Antibody Fv designs against a Thermomonosporaceae KTSC domain-containing protein

Target sequence: MVLTPISSSHLLAAGYDSTTRTLSVQFKGGEIYQYFEVPGSIYEEMVRAQPHPWSAVNRTLRAGYAYRRLS

Starting Fv, numbered sequentially along each chain: VH: QVQLVQSGAEVKKPGSSVKVSCKASGGSLYDYAISWVRQAPGQGLEWMGGIFPKEDIINYAQKFQGRVTITADESTSTAYMELSSLRSEDTAVYYCARTGDLSDDDPDSFGSQALIWGQGTTVTVSS VL: QSALTQPASVSASPGQSITISCTGTSSDVGRLLYVSWYQQHPGKAPKLLIFDDNKRDSGVSHRFSGSKSGNTASLTISGLQAEDEADYYCASRISSPKWVFGTGTKVTVL

Backbone model:
Amino acid sequence: MVLTPISSSHLLAAGYDSTTRTLSVQFKGGEIYQYFEVPGSIYEEMVRAQPHPWSAVNRTLRAGYAYRRLS
Amino acid sequence: QVQLVQSGAEVKKPGSSVKVSCKASGGSLYDYAISWVRQAPGQGLEWMGGIFPKEDIINYAQKFQGRVTITADESTSTAYMELSSLRSEDTAVYYCARTGDLSDDDPDSFGSQALIWGQGTTVTVSS
Amino acid sequence: QSALTQPASVSASPGQSITISCTGTSSDVGRLLYVSWYQQHPGKAPKLLIFDDNKRDSGVSHRFSGSKSGNTASLTISGLQAEDEADYYCASRISSPKWVFGTGTKVTVL
């Protein structure tokens, strides 16, 4: 899993694996969440929305996609 | 708290179609994934298909592909499931279910991981 | 369609404890993520008991508890009471609108 630093008040880093269609986010508290079967366009929206990437996508991710917490 | 209210019971003849509605009261459907699940008499829960309107995602179980159509109307907060070419084995209770409400304070919301159910709609297919 | 395997039935006397297993049985569900459990009395819609593997929904008795180890989730009912006689289903979310349900377990209170 590869995470890239992102400009955000909520996130430290984020990453997207197009092969598995998995979006990963790391919060400032250190928690890492994976969201599954996510279209790459949602990750692109996150990146474009800096410095507010989480505000842009969080309700869509949390309402519509299966996830797990890694830590 | 959201409540899902479904249309009333239906009696149908073989070969016809049924369209069941599911209206959200006290909440939203557009921003949430909605599933349709049926239960034949004495049988278990069977996922038929679902829709996530905000992302234009629609999926149908293979068994129902070609006979089921699921739609949502944002303006009325109502989802619909239409099942065509009805047979006697389609006699069942049909449920709509939405993922649970999100908490704005917690990214680890149970909303995407649990279902809130409508009351069910009994569809009887008889000759 | 894939299903999660549950025992068909479990019975016990009042006051005893029972455990219902829920196991993935295909590659489509080999990654059992978060499991939820539902109680269904005859003629009623399913009611959420447990979500996120082990969290009780609001108002659910502490007699209900959930756990998960590997690819198997478990629902335990302690202090069994007559009102617990019902069907029980596990469920897991595969993708955005897709869900997989357990085969269901009928609980009988002797």
């Amino acid at each position: 899993m590869v995470l890239t630093p992102i400009s955000s008040s909520h996130l430290l880093a984020a990453g997207y694996d197009s092969t598995t269609r998995t979006l990963s986010v790391q919060f400032k508290g250190g928690e890492i969440y994976q969201y599954f079967e996510v279209p790459g366009s949602i990750y692109e929206e996150m990146v474009r929305a800096q410095p507010h990437p989480w505000s842009a996508v969080n309700r869509t991710l949390r309402a519509g996609y299966a996830y797990r917490r890694l830590s | 708290q959201v409540q899902l209210v479904q249309s009333g019971a239906e009696v149908k003849k073989p070969g016809s179609s049924v369209k069941v509605s599911c209206k959200a009261s006290g909440g939203s459907l557009y921003d949430y994934a909605i599933s349709w699940v049926r239960q034949a008499p004495g049988q278990g829960l069977e996922w038929m298909g679902g829709i996530f309107p905000k992302e234009d995602i629609i999926n149908y179980a293979q068994k129902f592909q070609g006979r089921v159509t699921i739609t949502a109307d944002e303006s009325t907060s109502t989802a619909y499931m239409e099942l065509s070419s009805l047979r006697s084995e389609d006699t069942a209770v049909y449920y709509c279910a939405r993922t649970g409400d999100l908490s704005d304070d917690d990214p680890d919301s149970f909303g995407s991981q649990a279902l809130i159910w409508g009351q069910g709609t009994t569809v009887t297919v008889s000759s | 369609q894939s299903a999660l395997t549950q025992p068909a039935s479990v019975s016990a006397s009042p006051g005893q404890s029972i455990t219902i297993s829920c196991t993935g049985t295909s590659s489509d569900v080999g990654r059992l993520l978060y499991v939820s459990w539902y109680q269904q009395h005859p003629g009623k819609a399913p009611k959420l008991l447990i979500f996120d593997d082990n969290k009780r929904d609001s108002g659910v008795s502490h007699r209900f508890s959930g756990s998960k180890s590997g690819n198997t989730a478990s629902l335990t009912i302690s202090g069994l009471q007559a009102e617990d006689e019902a069907d029980y289903y596990c469920a897991s979310r595969i993708s955005s609108p897709k869900w997989v349900f357990g085969t269901g377990t009928k609980v009988t209170v002797l």

All structures and effects described here are computed predictions, not measurements.

With heavy D104W/S112V, the Fv is predicted to bind less strongly than the starting design, which remains the reference. In CDR-H3, D104 forms a salt bridge with target R59, and S112 only grazes target R62. Tryptophan cannot supply that charge pairing, a plausible cost, but the mutant's pose is too uncertain to show what either new side chain does.

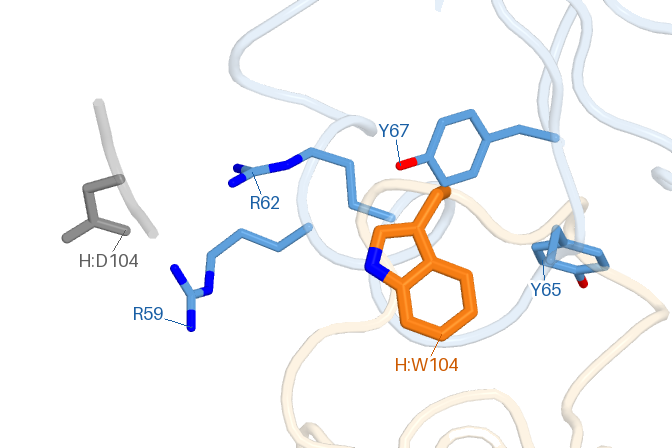
Heavy D104W laid onto the earlier pose near target R59, R62, Y65 and Y67, with the old side chain gray, the new one orange and target residues blue. Dashes in these pictures mark polar contacts in a single prediction; a bond that most other predictions lack is treated as absent in the text.

For heavy E55H/D106W with light R93M, predicted affinity worsens. In the reference, heavy E55 lies against target I42, T60 and Y65, and heavy D106 brushes target R62. Light R93 rests on target G64, Y65 and A66 and hydrogen-bonds to the G64 backbone. Methionine has no equivalent donor, though without a reliable pose the cause stays open.

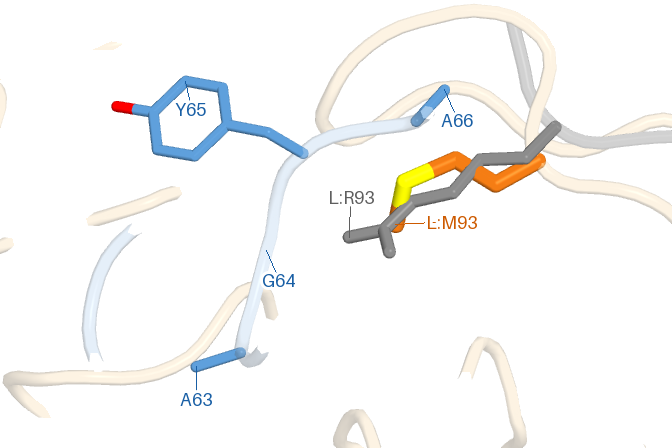
Light R93M beside target A63, G64, Y65 and A66.

Heavy Y32F/D106E with light S95D likely makes the binder neither tighter nor looser, and the reference stays. The original residues meet target A63, R62 and E37, respectively. The heavy substitutions are conservative, while the light one adds an acid where serine meets a glutamate. This mutant also cannot be placed reliably, so its apparent tolerance says little.

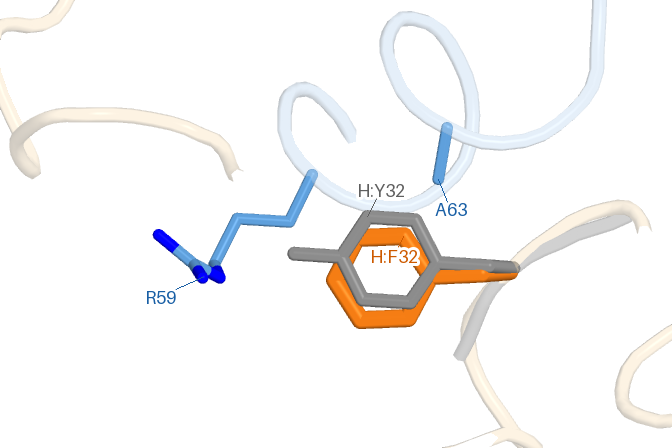
Heavy Y32F near target R59 and A63.

Light Y34L/P97N may render the binder more potent at binding the target, and it becomes the reference. In CDR-L1, leucine keeps the tyrosine's contact with target Y67 but gives up R68. In CDR-L3, P97 has no steady contact, whereas asparagine hydrogen-bonds to the target A66 backbone. That bond may outweigh the losses, which include the bond from light S96 to target G64, but neither substitution is tested alone.

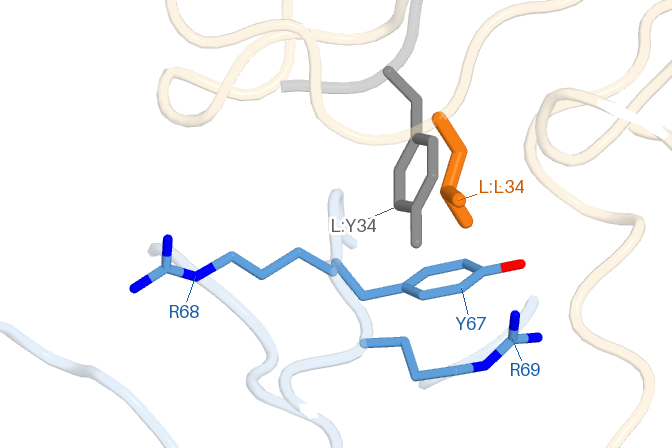
Light Y34L beside target Y67, R68 and R69.

With light L32G, the Fv is expected to bind more strongly, and the substitution is carried forward. Leucine makes no lasting contact, while glycine forms a backbone-to-backbone hydrogen bond with target R69. Dropping the side chain probably gives CDR-L1 the room or flexibility to meet this target strand. The heavy P107 backbone also gains a bond to target R62.

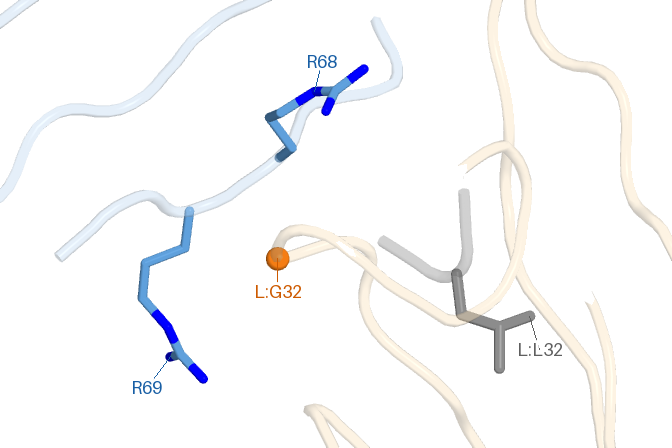
Light L32G near target R68 and R69, with the old binder laid onto the new pose.

Heavy F110Q with light S95Y improves predicted affinity, and both are kept. Glutamine retains the phenylalanine's backbone bond to target Y67 and settles against target F27, Y33 and Y67. Light 95 touches target F36 before and after, but tyrosine offers that ring a broader aromatic partner. Light D53 also gains a salt bridge to target R69, while heavy P107 trades its R62 bond for contact with target H10. Either substitution could account for the gain.

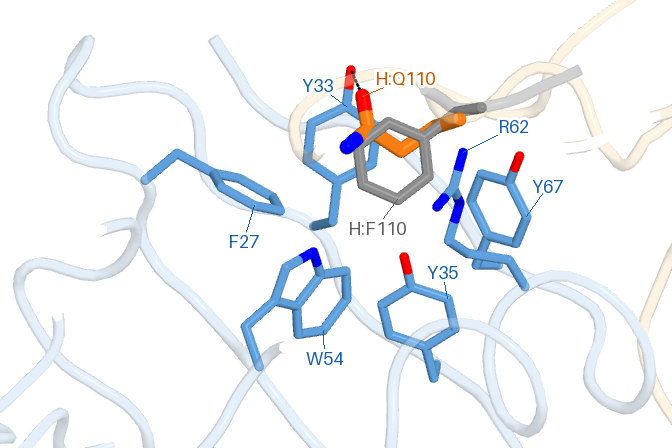
Heavy F110Q among target F27, Y33, Y35, W54, R62 and Y67.

Heavy S109G with light R31T/Y95N likely makes a far looser binder than the reference. The backbone bond at heavy 109 moves from target R62 to Y67, and neighbouring Q110 loses its hold on target Y33 and Y67. Light T31 gains a backbone bond to target R68, which the arginine only skims. Light N95 still reaches target F36, but without a ring. A rearranged CDR-H3 and reduced aromatic packing may both contribute.

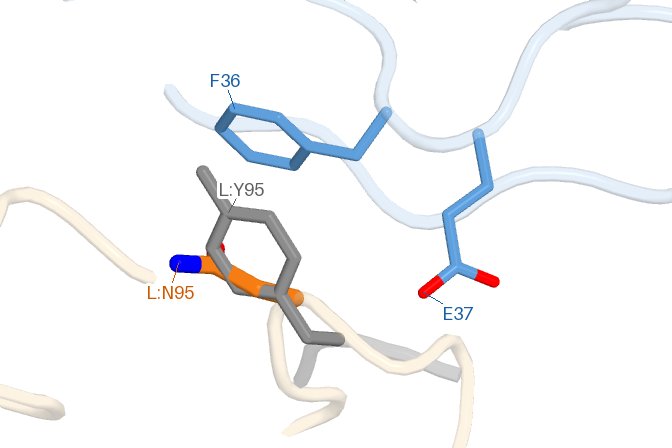
Light Y95N near target F36 and E37.

Light R93G/Y95D may render the binder much less potent, so it is set aside. R93 now hydrogen-bonds to the target A63 backbone and leans on A66, while glycine loses the bond and scarcely reaches A66. Aspartate gives up target F36 and puts a negative charge near target E37. Heavy Q110 also leaves target Y67. The earlier mutant carrying D95 is roughly neutral, but it replaces serine and keeps R93, so repulsion alone may not explain this drop.

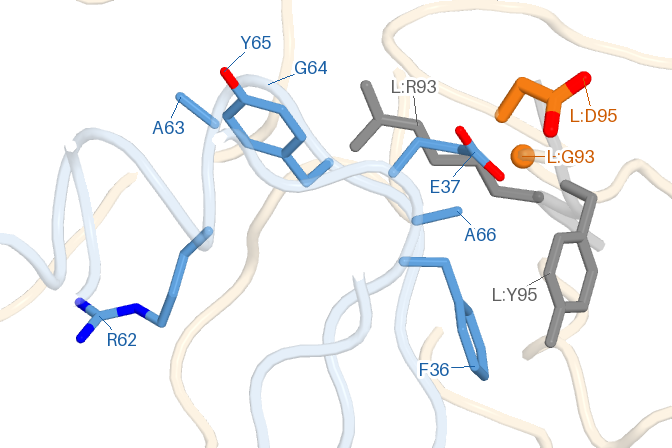
Light R93G/Y95D with target F36, E37 and R62 through A66.

With heavy F52Y/D108S and light L33Y, the Fv is predicted to bind more strongly, making this mutant the reference. In CDR-H2, tyrosine covers target T60, A63 and G64 as phenylalanine does. Light Y33 keeps the leucine's partners, target F36 and R68, and its ring may suit their flat surfaces better. Heavy 108 loses a marginal touch on target F27, which heavy P107 now contacts. The light R31 backbone gains a bond to target R68, while heavy Q110 loses its bond to target Y67. These shifts do not single out a cause.

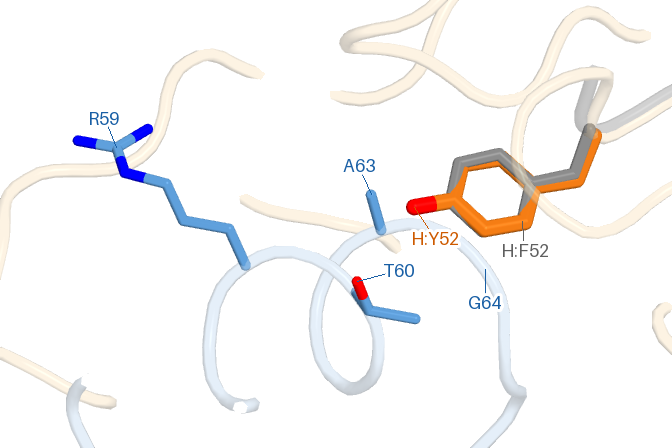
Heavy F52Y beside target R59, T60, A63 and G64.

For heavy Y52G/S112T, computed affinity worsens sharply. Glycine leaves no steady contact at heavy 52, and nearby E55 loses its packing on target T60 and Y65 along with its hydrogen bond to Y65. Threonine keeps the serine's bond to the target R62 backbone but no longer touches A63. Removing the ring from the target helix looks the larger disturbance, though it is not isolated.

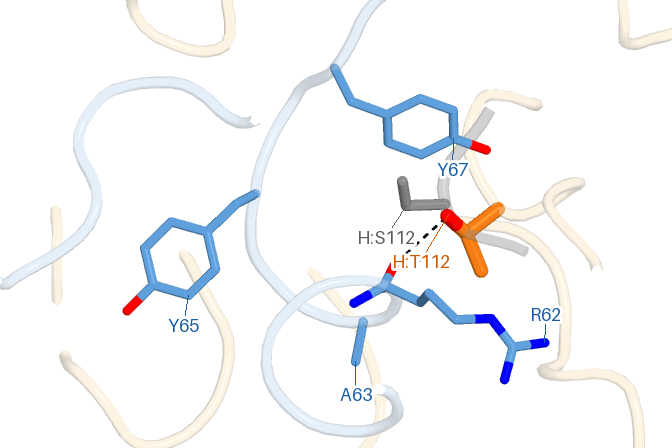
Heavy S112T near target R62, A63, Y65 and Y67.

Heavy Y52R with light L34W likely gives a looser binder. Arginine forms a salt bridge with target E37 and contacts G64 and Y65, but leaves T60 and A63. Tryptophan meets target Y67 as leucine does, while light Y33 loses target F36 and heavy Q113 loses its bond to the target Y67 backbone. The new charge pair apparently cannot repay these losses.

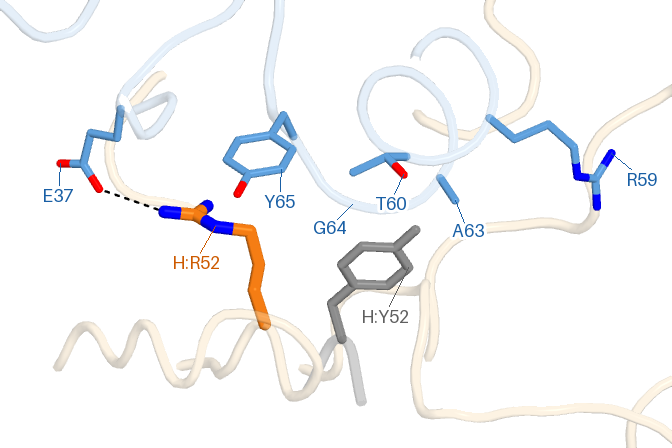
Heavy Y52R with target E37, R59, T60, A63, G64 and Y65.

Heavy L102F with light Y95S/S96P may make the binder less potent. Phenylalanine lies against target R59 and R62 just as leucine does, and serine offers target F36 less surface than tyrosine. Light S96 hydrogen-bonds to target E37 through both backbone and side chain. Proline, with neither an amide hydrogen nor a hydroxyl, loses that bonding, which plausibly contributes.

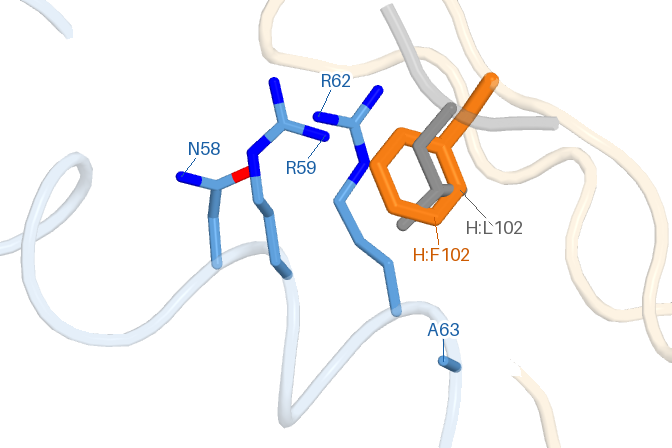
Heavy L102F near target N58, R59, R62 and A63.

With light G32M/I94N, the Fv is expected to bind far less strongly. Methionine loses the glycine's backbone pairing with target R69, and the adjacent light R31 loses its bond to target R68. Light 94 makes only glancing contact with target A66 either way. Since leucine at light 32 also fails to pair, a bulky side chain probably obstructs this approach, though I94N may add to the loss.

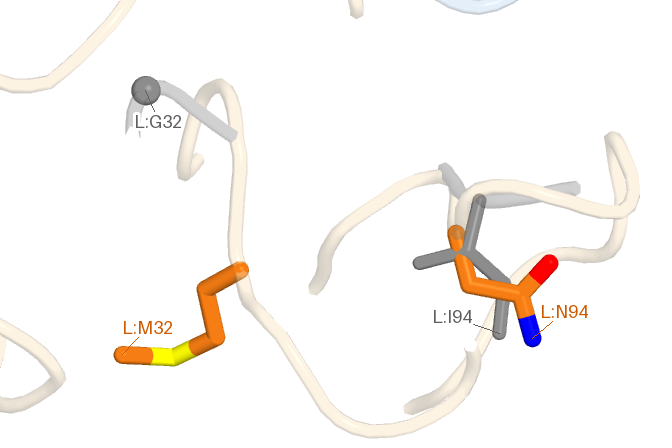
Light G32M/I94N, with the old binder laid onto the new pose and no target residue close enough to draw.

Heavy D104F with light R93M greatly worsens predicted affinity. Phenylalanine exchanges the salt bridge to target R59 for contact with N58. Methionine still rests on target A66 but cannot hydrogen-bond to the A63 backbone. With no other contact changes, these polar interactions seem important, although their shares cannot be separated.

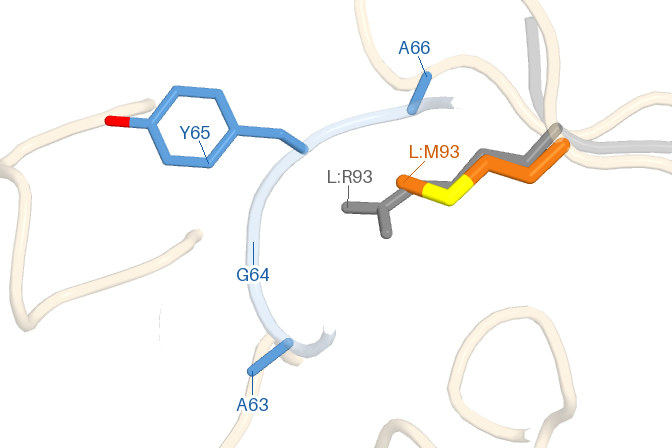
Light R93M next to target A63, G64, Y65 and A66.

Heavy E55T with light R93K likely makes a much looser binder, and the reference stands. The shorter threonine hardly reaches target T60 and Y65 and loses the hydrogen bond to Y65. Lysine keeps the positive charge and the contact with target A66, yet misses the A63 backbone. This suggests that arginine's reach and hydrogen-bonding geometry matter beyond its charge, though E55T may explain much of the drop.

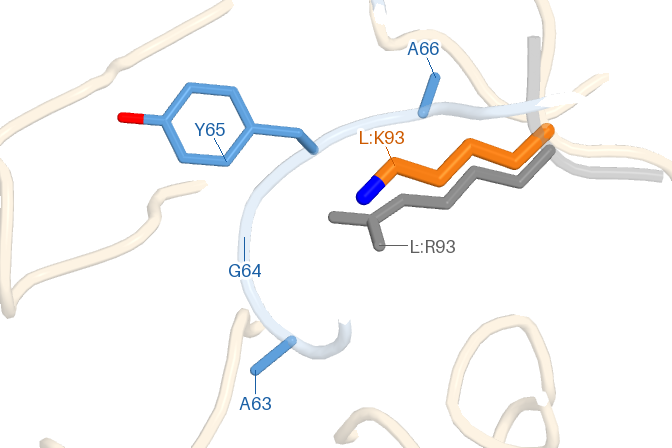
Light R93K against target A63, G64, Y65 and A66.

The best design carries heavy F52Y/D108S/F110Q and light L32G/L33Y/Y34L/S95Y/P97N. It has a confidently modelled interface and is predicted to bind far more strongly than the start.

Final sequences: VH: QVQLVQSGAEVKKPGSSVKVSCKASGGSLYDYAISWVRQAPGQGLEWMGGIYPKEDIINYAQKFQGRVTITADESTSTAYMELSSLRSEDTAVYYCARTGDLSDDDPSSQGSQALIWGQGTTVTVSS VL: QSALTQPASVSASPGQSITISCTGTSSDVGRGYLVSWYQQHPGKAPKLLIFDDNKRDSGVSHRFSGSKSGNTASLTISGLQAEDEADYYCASRIYSNKWVFGTGTKVTVL

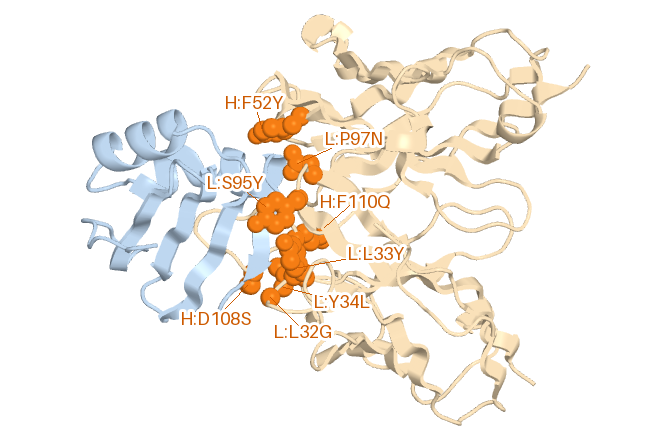
The final complex, with the target pale blue, the binder pale orange and side chains that differ from the start as orange spheres.

The predictions favor a binder that combines backbone hydrogen bonds with aromatic cover. The clearest preference, and the only one tested alone, is glycine at light 32, pairing with the target R69 backbone. The other preferences come from combined substitutions. Along the target's A63 to Y67 stretch, they favor arginine at light 93, asparagine at light 97 and glutamine at heavy 113 to bond with the backbone, plus leucine at light 34 against Y67. Aromatic rings suit heavy 52, over target T60, A63 and G64, and light 33 and 95, beside target F36. Acids suit heavy 104 and light 53, opposite target R59 and R69, while glutamate at heavy 55 reaches target Y65 and serine at light 96 bonds to target E37. The predictions argue against bulk at light 32, proline at light 96, removing the rings at heavy 52 or light 95, swapping heavy D104 for an aromatic, and replacing light R93, even with lysine.